The target is a PerC family transcriptional regulator from Escherichia.

Target sequence: MITDKKAEELEQRGLWRRAAARWQELLLNYLQEDDRICIQRRIQHCLKRAKMKSQRATSPQLLASQSMTTCGSAVGE

Starting nanobody, numbered sequentially along the chain: DVQLQASGGGSVQAGGSLRLSCVASQNILSLKSMGWYRQVPGSQRERVALIRGELIAIAGSVEGRFTISRDNAKNSIYLQMNNLKPEDSAVYYCRADGRGSYWGQGTQVTVSS

A model of the two together, with the target as the first chain:
């Protein structure tokens, strides 16, 4: 499980590009490979959410599927 | 060089709690990260928790039971271990990364069923 208070606050506020930038700052070379993969998945999730919000891509089904799993706790997914 | 002093280990029954402490010999704000590892005989050390700035990483095997925290004024990090299980029995080590990597001496945690 990986958490970051600042990144999670930005996600909760819907500030997805800023959240992605914060996660990118946290992508450090000395982290374990699993941690880096977890952060990269979080970045991709944030960027996908930002693209849909910015373009007014309004598929409720797509937004629901993106909210099902965060990286970290289960490691699976 | 950074010297790390770990303490707080001991024996406890399953379901109990312990709090480990690690005091650094220099200002921990100058370190890149700190964390806790554990090792049982015959196995490699495994990372239990890591803290760097606002980022926290917790091993899946202890998620929801262990919490890492930092007190900058005391140059210390802590590992709060709740709902302990016999499989948590190990020697626990504090680690810091800065200009180099540093290990504290281990502190034994023993959980009996």
């Amino acid at each position: 499980m990986i958490t970051d208070k600042k990144a999670e606050e930005l996600e909760q506020r819907g500030l997805w590009r800023r959240a992605a930038a914060r996660w990118q700052e946290l992508l450090l070379n000395y982290l374990q490979e699993d941690d880096r993969i977890c952060i990269q998945r979080r970045i991709q999730h944030c960027l996908k959410r930002a693209k849909m919000k910015s373009q007014r891509a309004t598929s409720p089904q797509l937004l629901a599927s993106q909210s099902m799993t965060t990286c970290g706790s289960a490691v699976g997914e | 060089d950074v010297q790390l002093q770990a303490s707080g280990g001991g024996s406890v029954q399953a379901g109990g709690s312990l709090r480990l402490s690690c005091v650094a010999s220099q200002n921990i704000l100058s370190l890149k990260s700190m964390g806790w590892y554990r090792q049982v005989p015959g196995s490699q050390r495994e990372r239990v928790a890591l803290i760097r700035g606002e980022l926290i990483a917790i091993a899946g095997s202890v998620e929801g039971r262990f919490t890492i925290s930092r007190d900058n004024a005391k140059n210390s990090i802590y590992l709060q271990m709740n709902n302990l299980k016999p499989e948590d029995s190990a020697v626990y080590y504090c680690r810091a990364d800065g200009r180099g990597s540093y290990w504290g001496q281990g502190t034994q945690v023993t959980v009996s069923s």

All structures and binding effects described here come from computation, and none has been measured.

## Round 1: S30->T

The replacement S30->T, in the nanobody's CDR1, is predicted to be harmless but brings no gain. The starting design has no reliable placement on the target, and neither does this variant. Threonine keeps serine's hydroxyl and adds a methyl group, a modest change that leaves no dependable contacts to compare. The starting design remains the current lead.

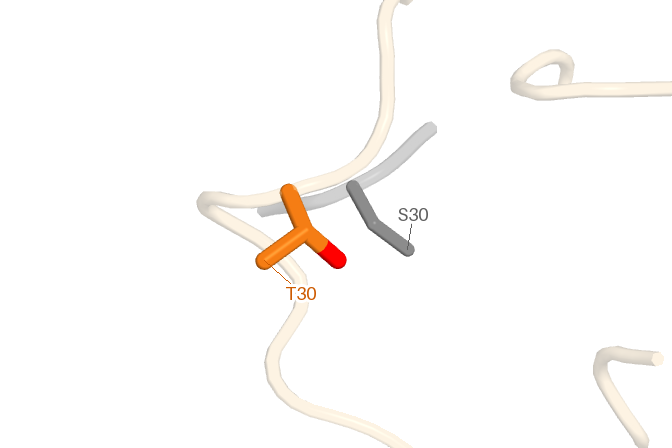
S30->T is shown with no target residue near enough to draw; in all close-ups the old side chain is gray, the new one orange and target residues blue. Only one of the repeated predictions is pictured each time, with dashes for its possible hydrogen bonds; the text goes by what most predictions agree on, which may be fewer bonds.

## Round 2: R52->L

In CDR2, R52->L is strongly favored by the calculation. With arginine here, the nanobody has no convincing position on the target. With leucine, it settles into a defined pose, and L52 rests against N29 in a target loop.

Arginine is long, flexible and positively charged, and it is costly to shield from water without a suitable partner. Leucine offers a compact nonpolar surface, which can lie against even a polar residue such as asparagine. A plausible reading is that this lets the surrounding stretch of CDR2 approach the target, so the benefit may extend well beyond the N29 contact. This variant becomes the current lead.

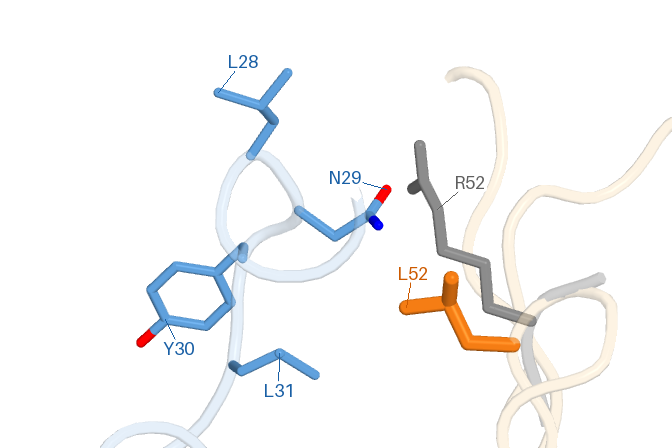
R52->L is shown with target residues L28, N29, Y30 and L31.

## Round 3: E54->I

The calculation strongly disfavors E54->I, also in CDR2. In the current lead, E54 lies against K6 in a target helix, whereas the isoleucine variant cannot be placed with confidence. Isoleucine removes the negative charge near that lysine and branches at the beta carbon, right beside the backbone. The branching may suit this part of the loop poorly, although the contacts cannot separate shape from charge. E54 stays.

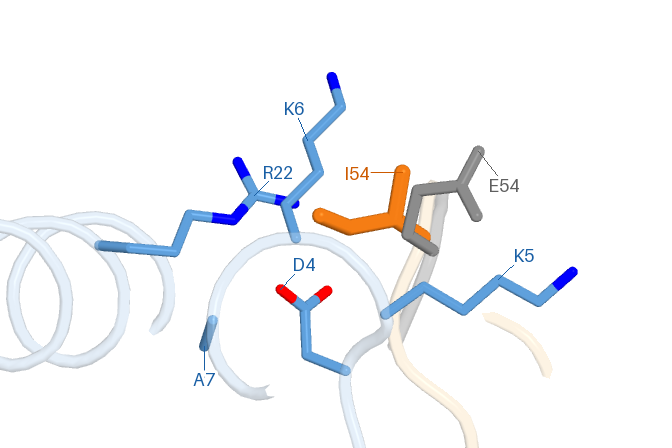
E54->I, with the variant laid onto the earlier design's pose, is shown with target residues D4, K5, K6, A7 and R22.

## Round 4: I56->F

Changing the next part of CDR2 with I56->F is predicted to be harmful. The binder's I56 forms a backbone-to-backbone hydrogen bond with T3, in the target's N-terminal strand, and F56 keeps that bond. The contacts therefore do not explain the decline. One possibility is that isoleucine, which readily adopts an extended backbone, supports the strand pairing better, while the phenyl ring finds no new partner. The current lead keeps I56.

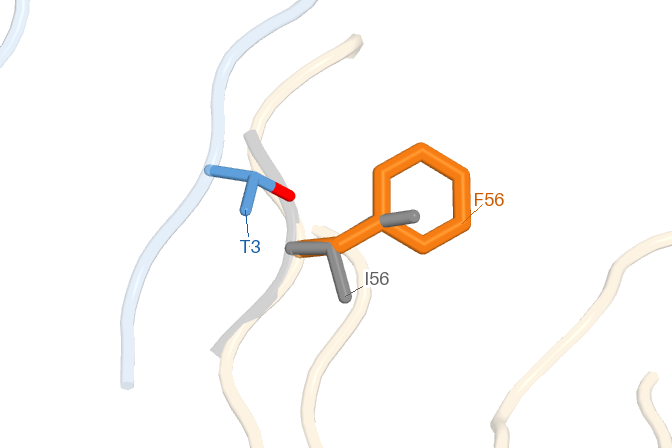
I56->F is shown with target residue T3.

## Round 5: L52->S

L52->S is strongly disfavored by the calculation. Leucine's contact with target N29 disappears, and serine finds no consistent partner. Elsewhere, the binder's E54 now sits close to the target's D4, an unfavorable meeting of negative charges.

Serine removes most of leucine's nonpolar surface, which may allow the loop to shift. Since both arginine and serine fare much worse than leucine, position 52 appears to need some hydrophobic bulk, and simply being rid of the positive charge is not enough. L52 is retained.

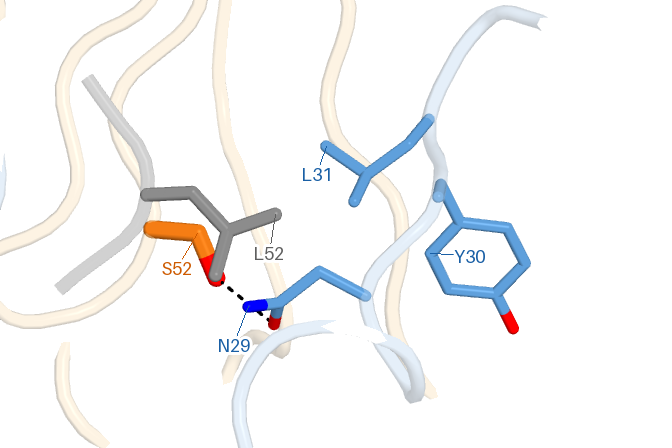
L52->S is shown with target residues N29, Y30 and L31.

## Round 6: L55->Y

For the CDR2 replacement L55->Y, the prediction is very harmful. L55 nestles against I2 from the target's strand and L26 from a target helix, while its backbone donates or accepts a hydrogen bond with target D4. With tyrosine, there is no longer a trustworthy pose.

The side chains that leucine touches are hydrophobic. Tyrosine carries a hydroxyl at the far end of its ring, and burying that group without a hydrogen-bond partner is costly. This could account for the result, though an uncertain structure cannot confirm it. The current lead is unchanged.

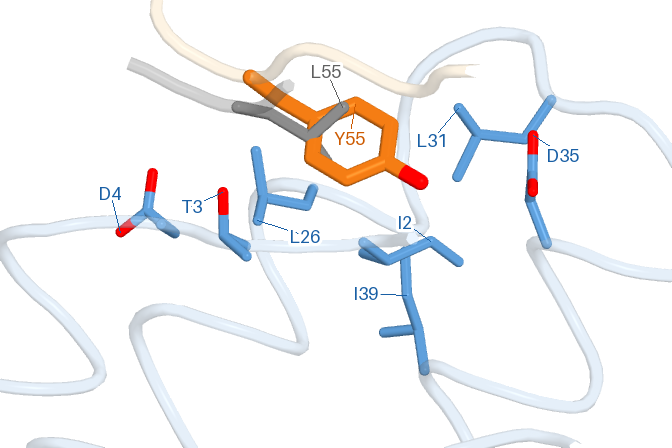
L55->Y is shown with target residues I2, T3, D4, L26, L31, D35 and I39.

## Round 7: E54->N

E54->N is disfavored by the calculation. Asparagine still touches target K6, as glutamate does, and the binder's K32 gains a contact with target N29. The contacts alone give no clear reason for the poorer result. Asparagine is shorter and neutral, so it may give up some attraction to the lysine without supplying extra surface in return. The replacement is not carried forward.

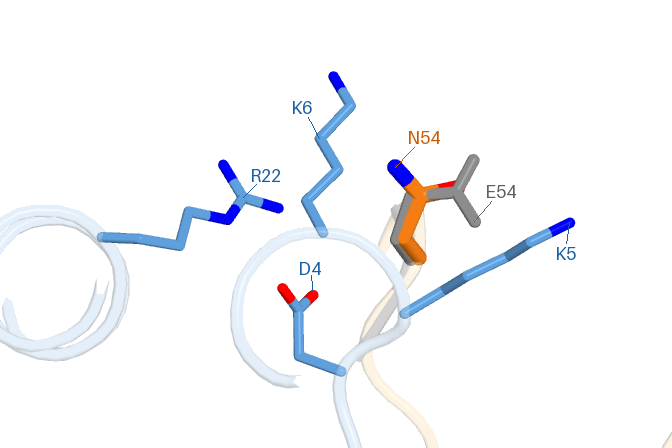
E54->N is shown with target residues D4, K5, K6 and R22.

## Round 8: A57->D

The replacement A57->D, in CDR2, is predicted to be very harmful. Alanine's methyl group sits against the target's I2, and with aspartate the modelled complex loses its defined arrangement. In the current lead's pose, the new carboxylate would lie beside that hydrophobic residue and near the target's acidic D35. Both the loss of surrounding water and charge repulsion are plausible costs. Alanine stays.

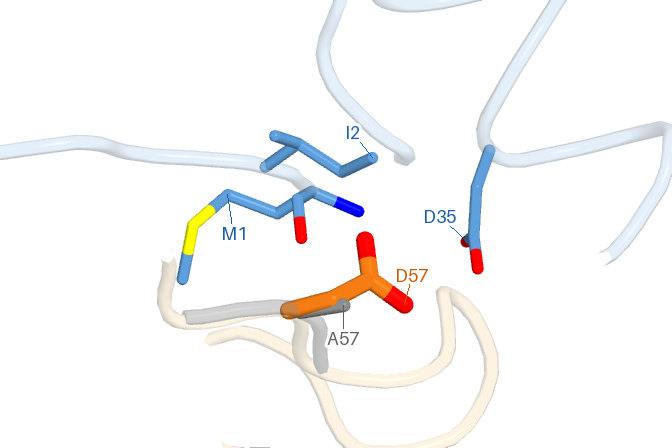
A57->D, with the variant laid onto the earlier design's pose, is shown with target residues M1, I2 and D35.

## Round 9: E54->R

Reversing a charge with E54->R is strongly disfavored by the calculation. Glutamate's contact with target K6 gives way to a complex with no reliable pose. The target's K5, K6 and R22 are all nearby, so this region presents considerable positive charge despite the presence of D4. An incoming arginine is probably repelled. The current lead retains E54.

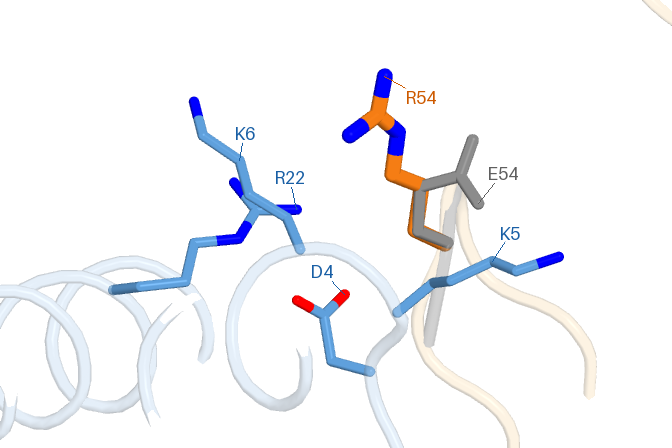
E54->R is shown with target residues D4, K5, K6 and R22.

## Round 10: A57->Y

A57->Y is predicted to do substantial harm. The small contact between alanine and target I2 is exchanged for an uncertain placement of the whole nanobody. Tyrosine is neutral, so the charge argument made for aspartate cannot apply. What the two share is greater size and polarity than alanine, which suggests a tight space beside the target's strand that suits a small nonpolar group. A57 is kept.

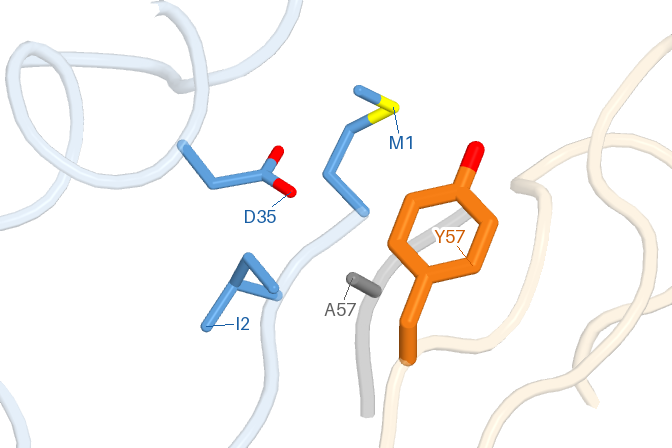
A57->Y is shown with target residues M1, I2 and D35.

## Round 11: L55->I

The calculation strongly disfavors L55->I. Leucine contacts target I2 and L26 and makes a backbone hydrogen bond to D4, but its isomer yields no dependable pose.

The two side chains have the same atoms and similar hydrophobicity, which points to shape as the likely cause. Leucine branches one carbon farther from the backbone, and may reach into the hydrophobic patch where isoleucine crowds its edge. A replacement that looks conservative can be drastic at a closely fitted site. Leucine remains in the current lead.

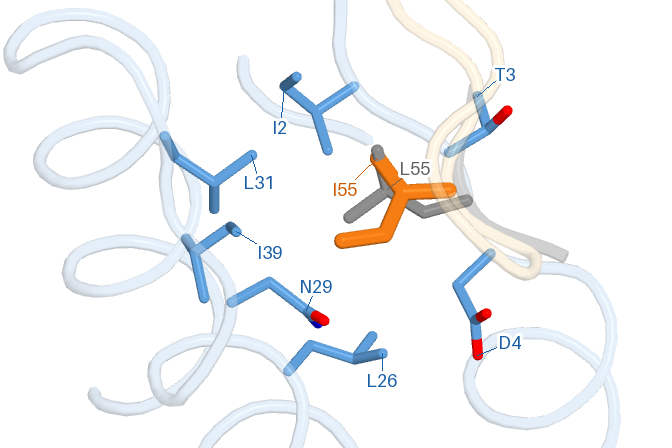
L55->I is shown with target residues I2, T3, D4, L26, N29, L31 and I39.

## Round 12: L55->Q

L55->Q is predicted to be severely harmful. Leucine's contacts with target I2, L26 and D4 can no longer be assigned, because the variant has no settled position. Glutamine has enough reach and no beta branch, but it ends in a polar amide. As with tyrosine, the likely difficulty is placing a group that needs hydrogen bonds among hydrocarbon side chains. The variant is set aside.

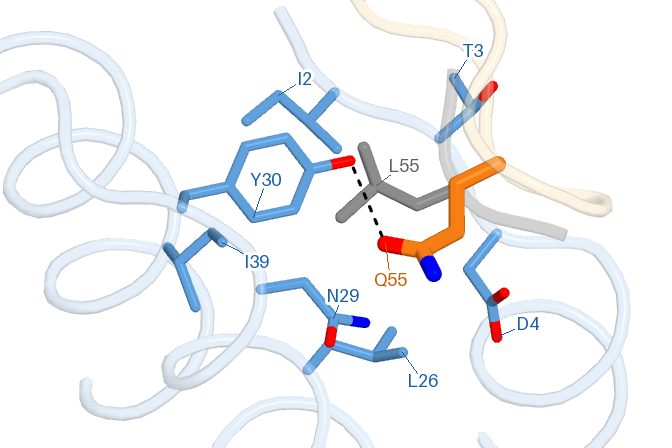
L55->Q is shown with target residues I2, T3, D4, L26, N29, Y30 and I39.

## Round 13: L55->T

With L55->T, the predicted effect is harmful. Threonine still has a hydrogen bond to target D4 but loses leucine's packing with I2 and L26. Elsewhere, the binder's framework residue R47 gains a hydrogen bond to target Q32, and the backbone of binder E54 bonds with that of target K5.

These new polar contacts apparently do not make up for the vacated hydrophobic patch. Threonine's small size may be why it is less disruptive than isoleucine or glutamine: it could leave the site underfilled without forcing a poorly matched group into it. L55 stays.

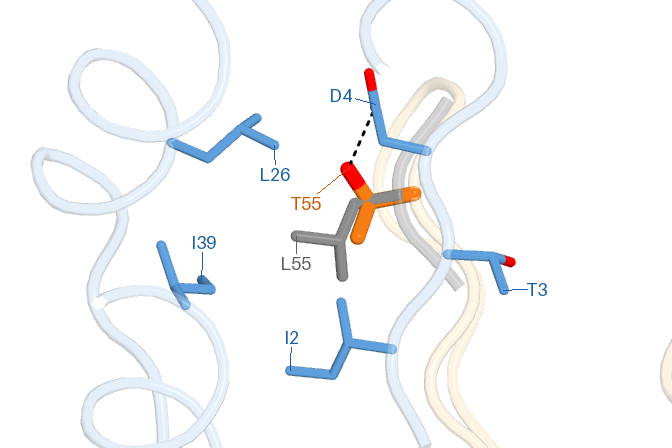
L55->T is shown with target residues I2, T3, D4, L26 and I39.

## Round 14: L50->F

At the beginning of CDR2, L50->F is predicted to be harmless, with essentially no change. Leucine only grazes L31 in the target loop, while phenylalanine makes fuller contact with it. The pairing is chemically reasonable, yet it brings no computed advantage, and the contacts do not reveal why. Added packing need not improve a design. The current lead keeps L50.

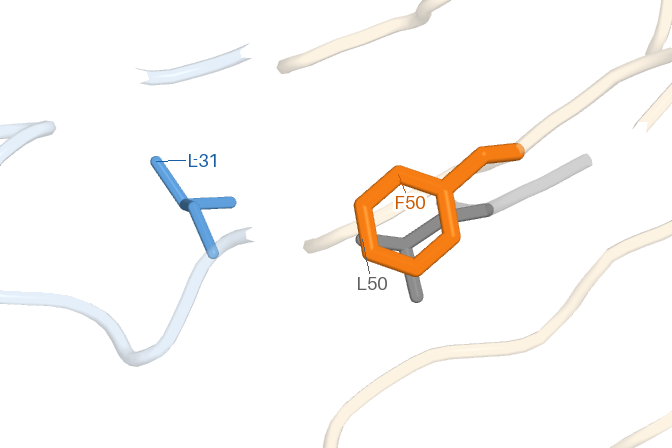
L50->F is shown with target residue L31.

## Round 15: E54->Y

E54->Y is favored by the calculation. Glutamate touches only K6 on the target, whereas tyrosine lies against both K5 and K6 and forms a backbone-to-backbone hydrogen bond with K5.

Lysine has a long hydrocarbon stem beneath its charged tip, and an aromatic ring can lie along that stem. The broader contact may also steady the backbone for hydrogen bonding. A negative charge is thus not required here. Tyrosine seems to compensate for its loss with a flat surface that neither isoleucine nor asparagine can supply. The current lead now carries Y54 along with L52.

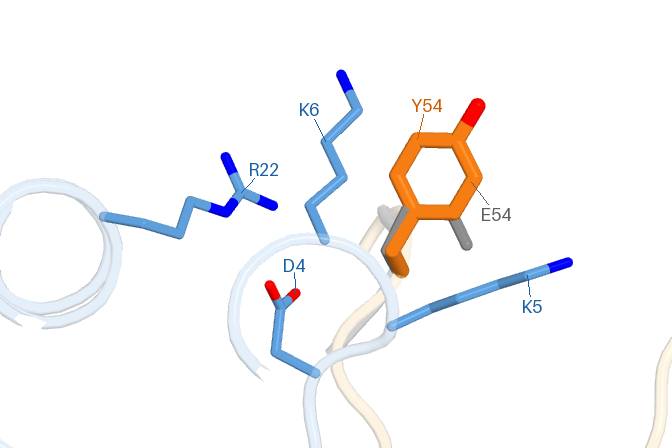
E54->Y is shown with target residues D4, K5, K6 and R22.

## Round 16: L55->F

The replacement L55->F is predicted to be helpful. Phenylalanine preserves leucine's contacts with target I2 and L26 and the backbone hydrogen bond to D4, and it also reaches W23 and I39 in the target's helices. The binder's A57 loses its close contact with I2, but the overall balance is favorable.

The hydrophobic site evidently has room that leucine leaves unused, and a nonpolar ring appears to fill it. This supports the idea that tyrosine's difficulty is its hydroxyl. That comparison is imperfect, however, because Y55 was tested alongside E54 and F55 alongside Y54. F55 joins the current lead.

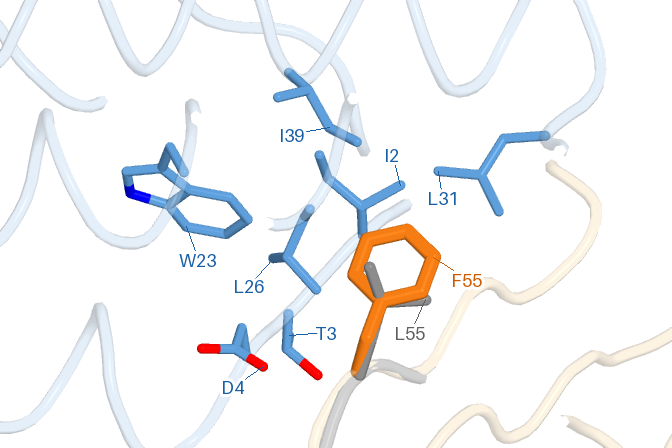
L55->F is shown with target residues I2, T3, D4, W23, L26, L31 and I39.

## Round 17: Y54->R

Y54->R is strongly disfavored by the calculation. Tyrosine's packing with target K5 and K6 and its backbone bond to K5 are replaced by an unreliable pose. Arginine also ends in a flat group, but that group is positively charged and would face the lysines. The result echoes round 9, suggesting that the repulsion matters even with F55 next door. Y54 is retained.

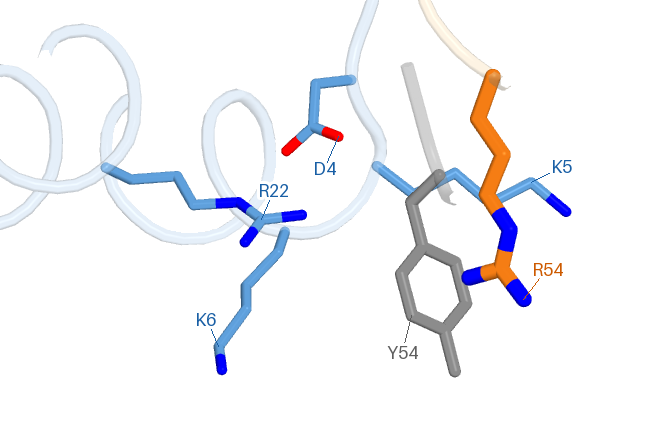
Y54->R is shown with target residues D4, K5, K6 and R22.

## Round 18: A57->D

Made in the current lead with Y54 and F55, A57->D is predicted to be very harmful. Alanine now only brushes target M1, I2 and D35, yet aspartate again leaves the nanobody without a well-defined placement. A residue that makes little contact can still be hard to replace. Alanine's value probably lies in fitting beside the strand without bringing bulk or a negative charge toward D35. A57 stays.

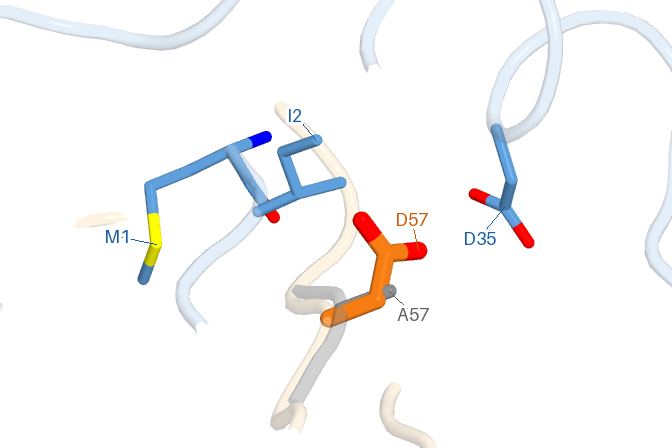
A57->D, with the variant laid onto the earlier design's pose, is shown with target residues M1, I2 and D35.

## What the predictions favor

The best design carries R52->L, E54->Y and L55->F. It is strongly favored over the start by the calculation, and its predicted interface is confident.

Final sequence: DVQLQASGGGSVQAGGSLRLSCVASQNILSLKSMGWYRQVPGSQRERVALILGYFIAIAGSVEGRFTISRDNAKNSIYLQMNNLKPEDSAVYYCRADGRGSYWGQGTQVTVSS

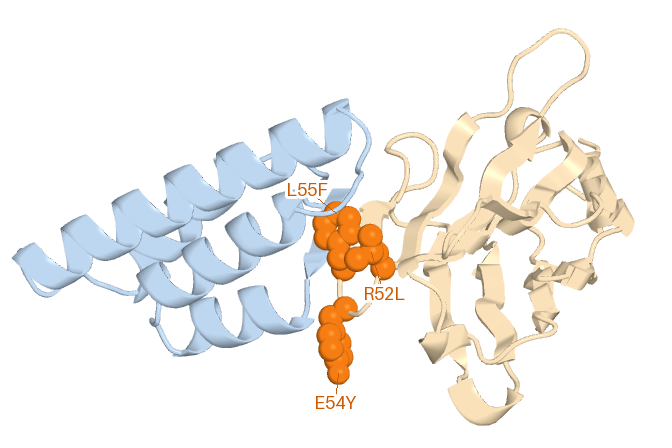
The whole final complex is shown with the target in pale blue, the binder in pale orange and the side chains that differ from the start as orange spheres.

The predictions favor a binder whose CDR2 runs alongside the target's N-terminus. Binder residues Y54, F55, I56 and I58 use their backbones to hydrogen bond with target K5, D4, T3 and M1, respectively, and I58 also lies against M1. The framework adds support. Binder R47 touches target Q32 and forms a salt bridge with D35, while binder E63 contacts M1 and hydrogen bonds to the backbone of target S73. Positions 47, 58 and 63 were not varied, so their preferences remain untested.

Among the side chains tried, the calculation favors a nonpolar aromatic ring at binder position 55, filling the site formed by target I2, W23, L26 and I39. It favors tyrosine at 54 against the target's lysines, and leucine at 52 against target N29. Isoleucine is preferred to phenylalanine at 56, and small, nonpolar alanine is preferred at 57. The replacements at 30 and 50 make little difference.

The choices predicted to be harmful, and so to avoid, are polar or beta-branched side chains at 55, arginine or serine at 52, and bulk or negative charge at 57. At 54, asparagine, isoleucine and a positive charge facing the target's lysines are all disfavored.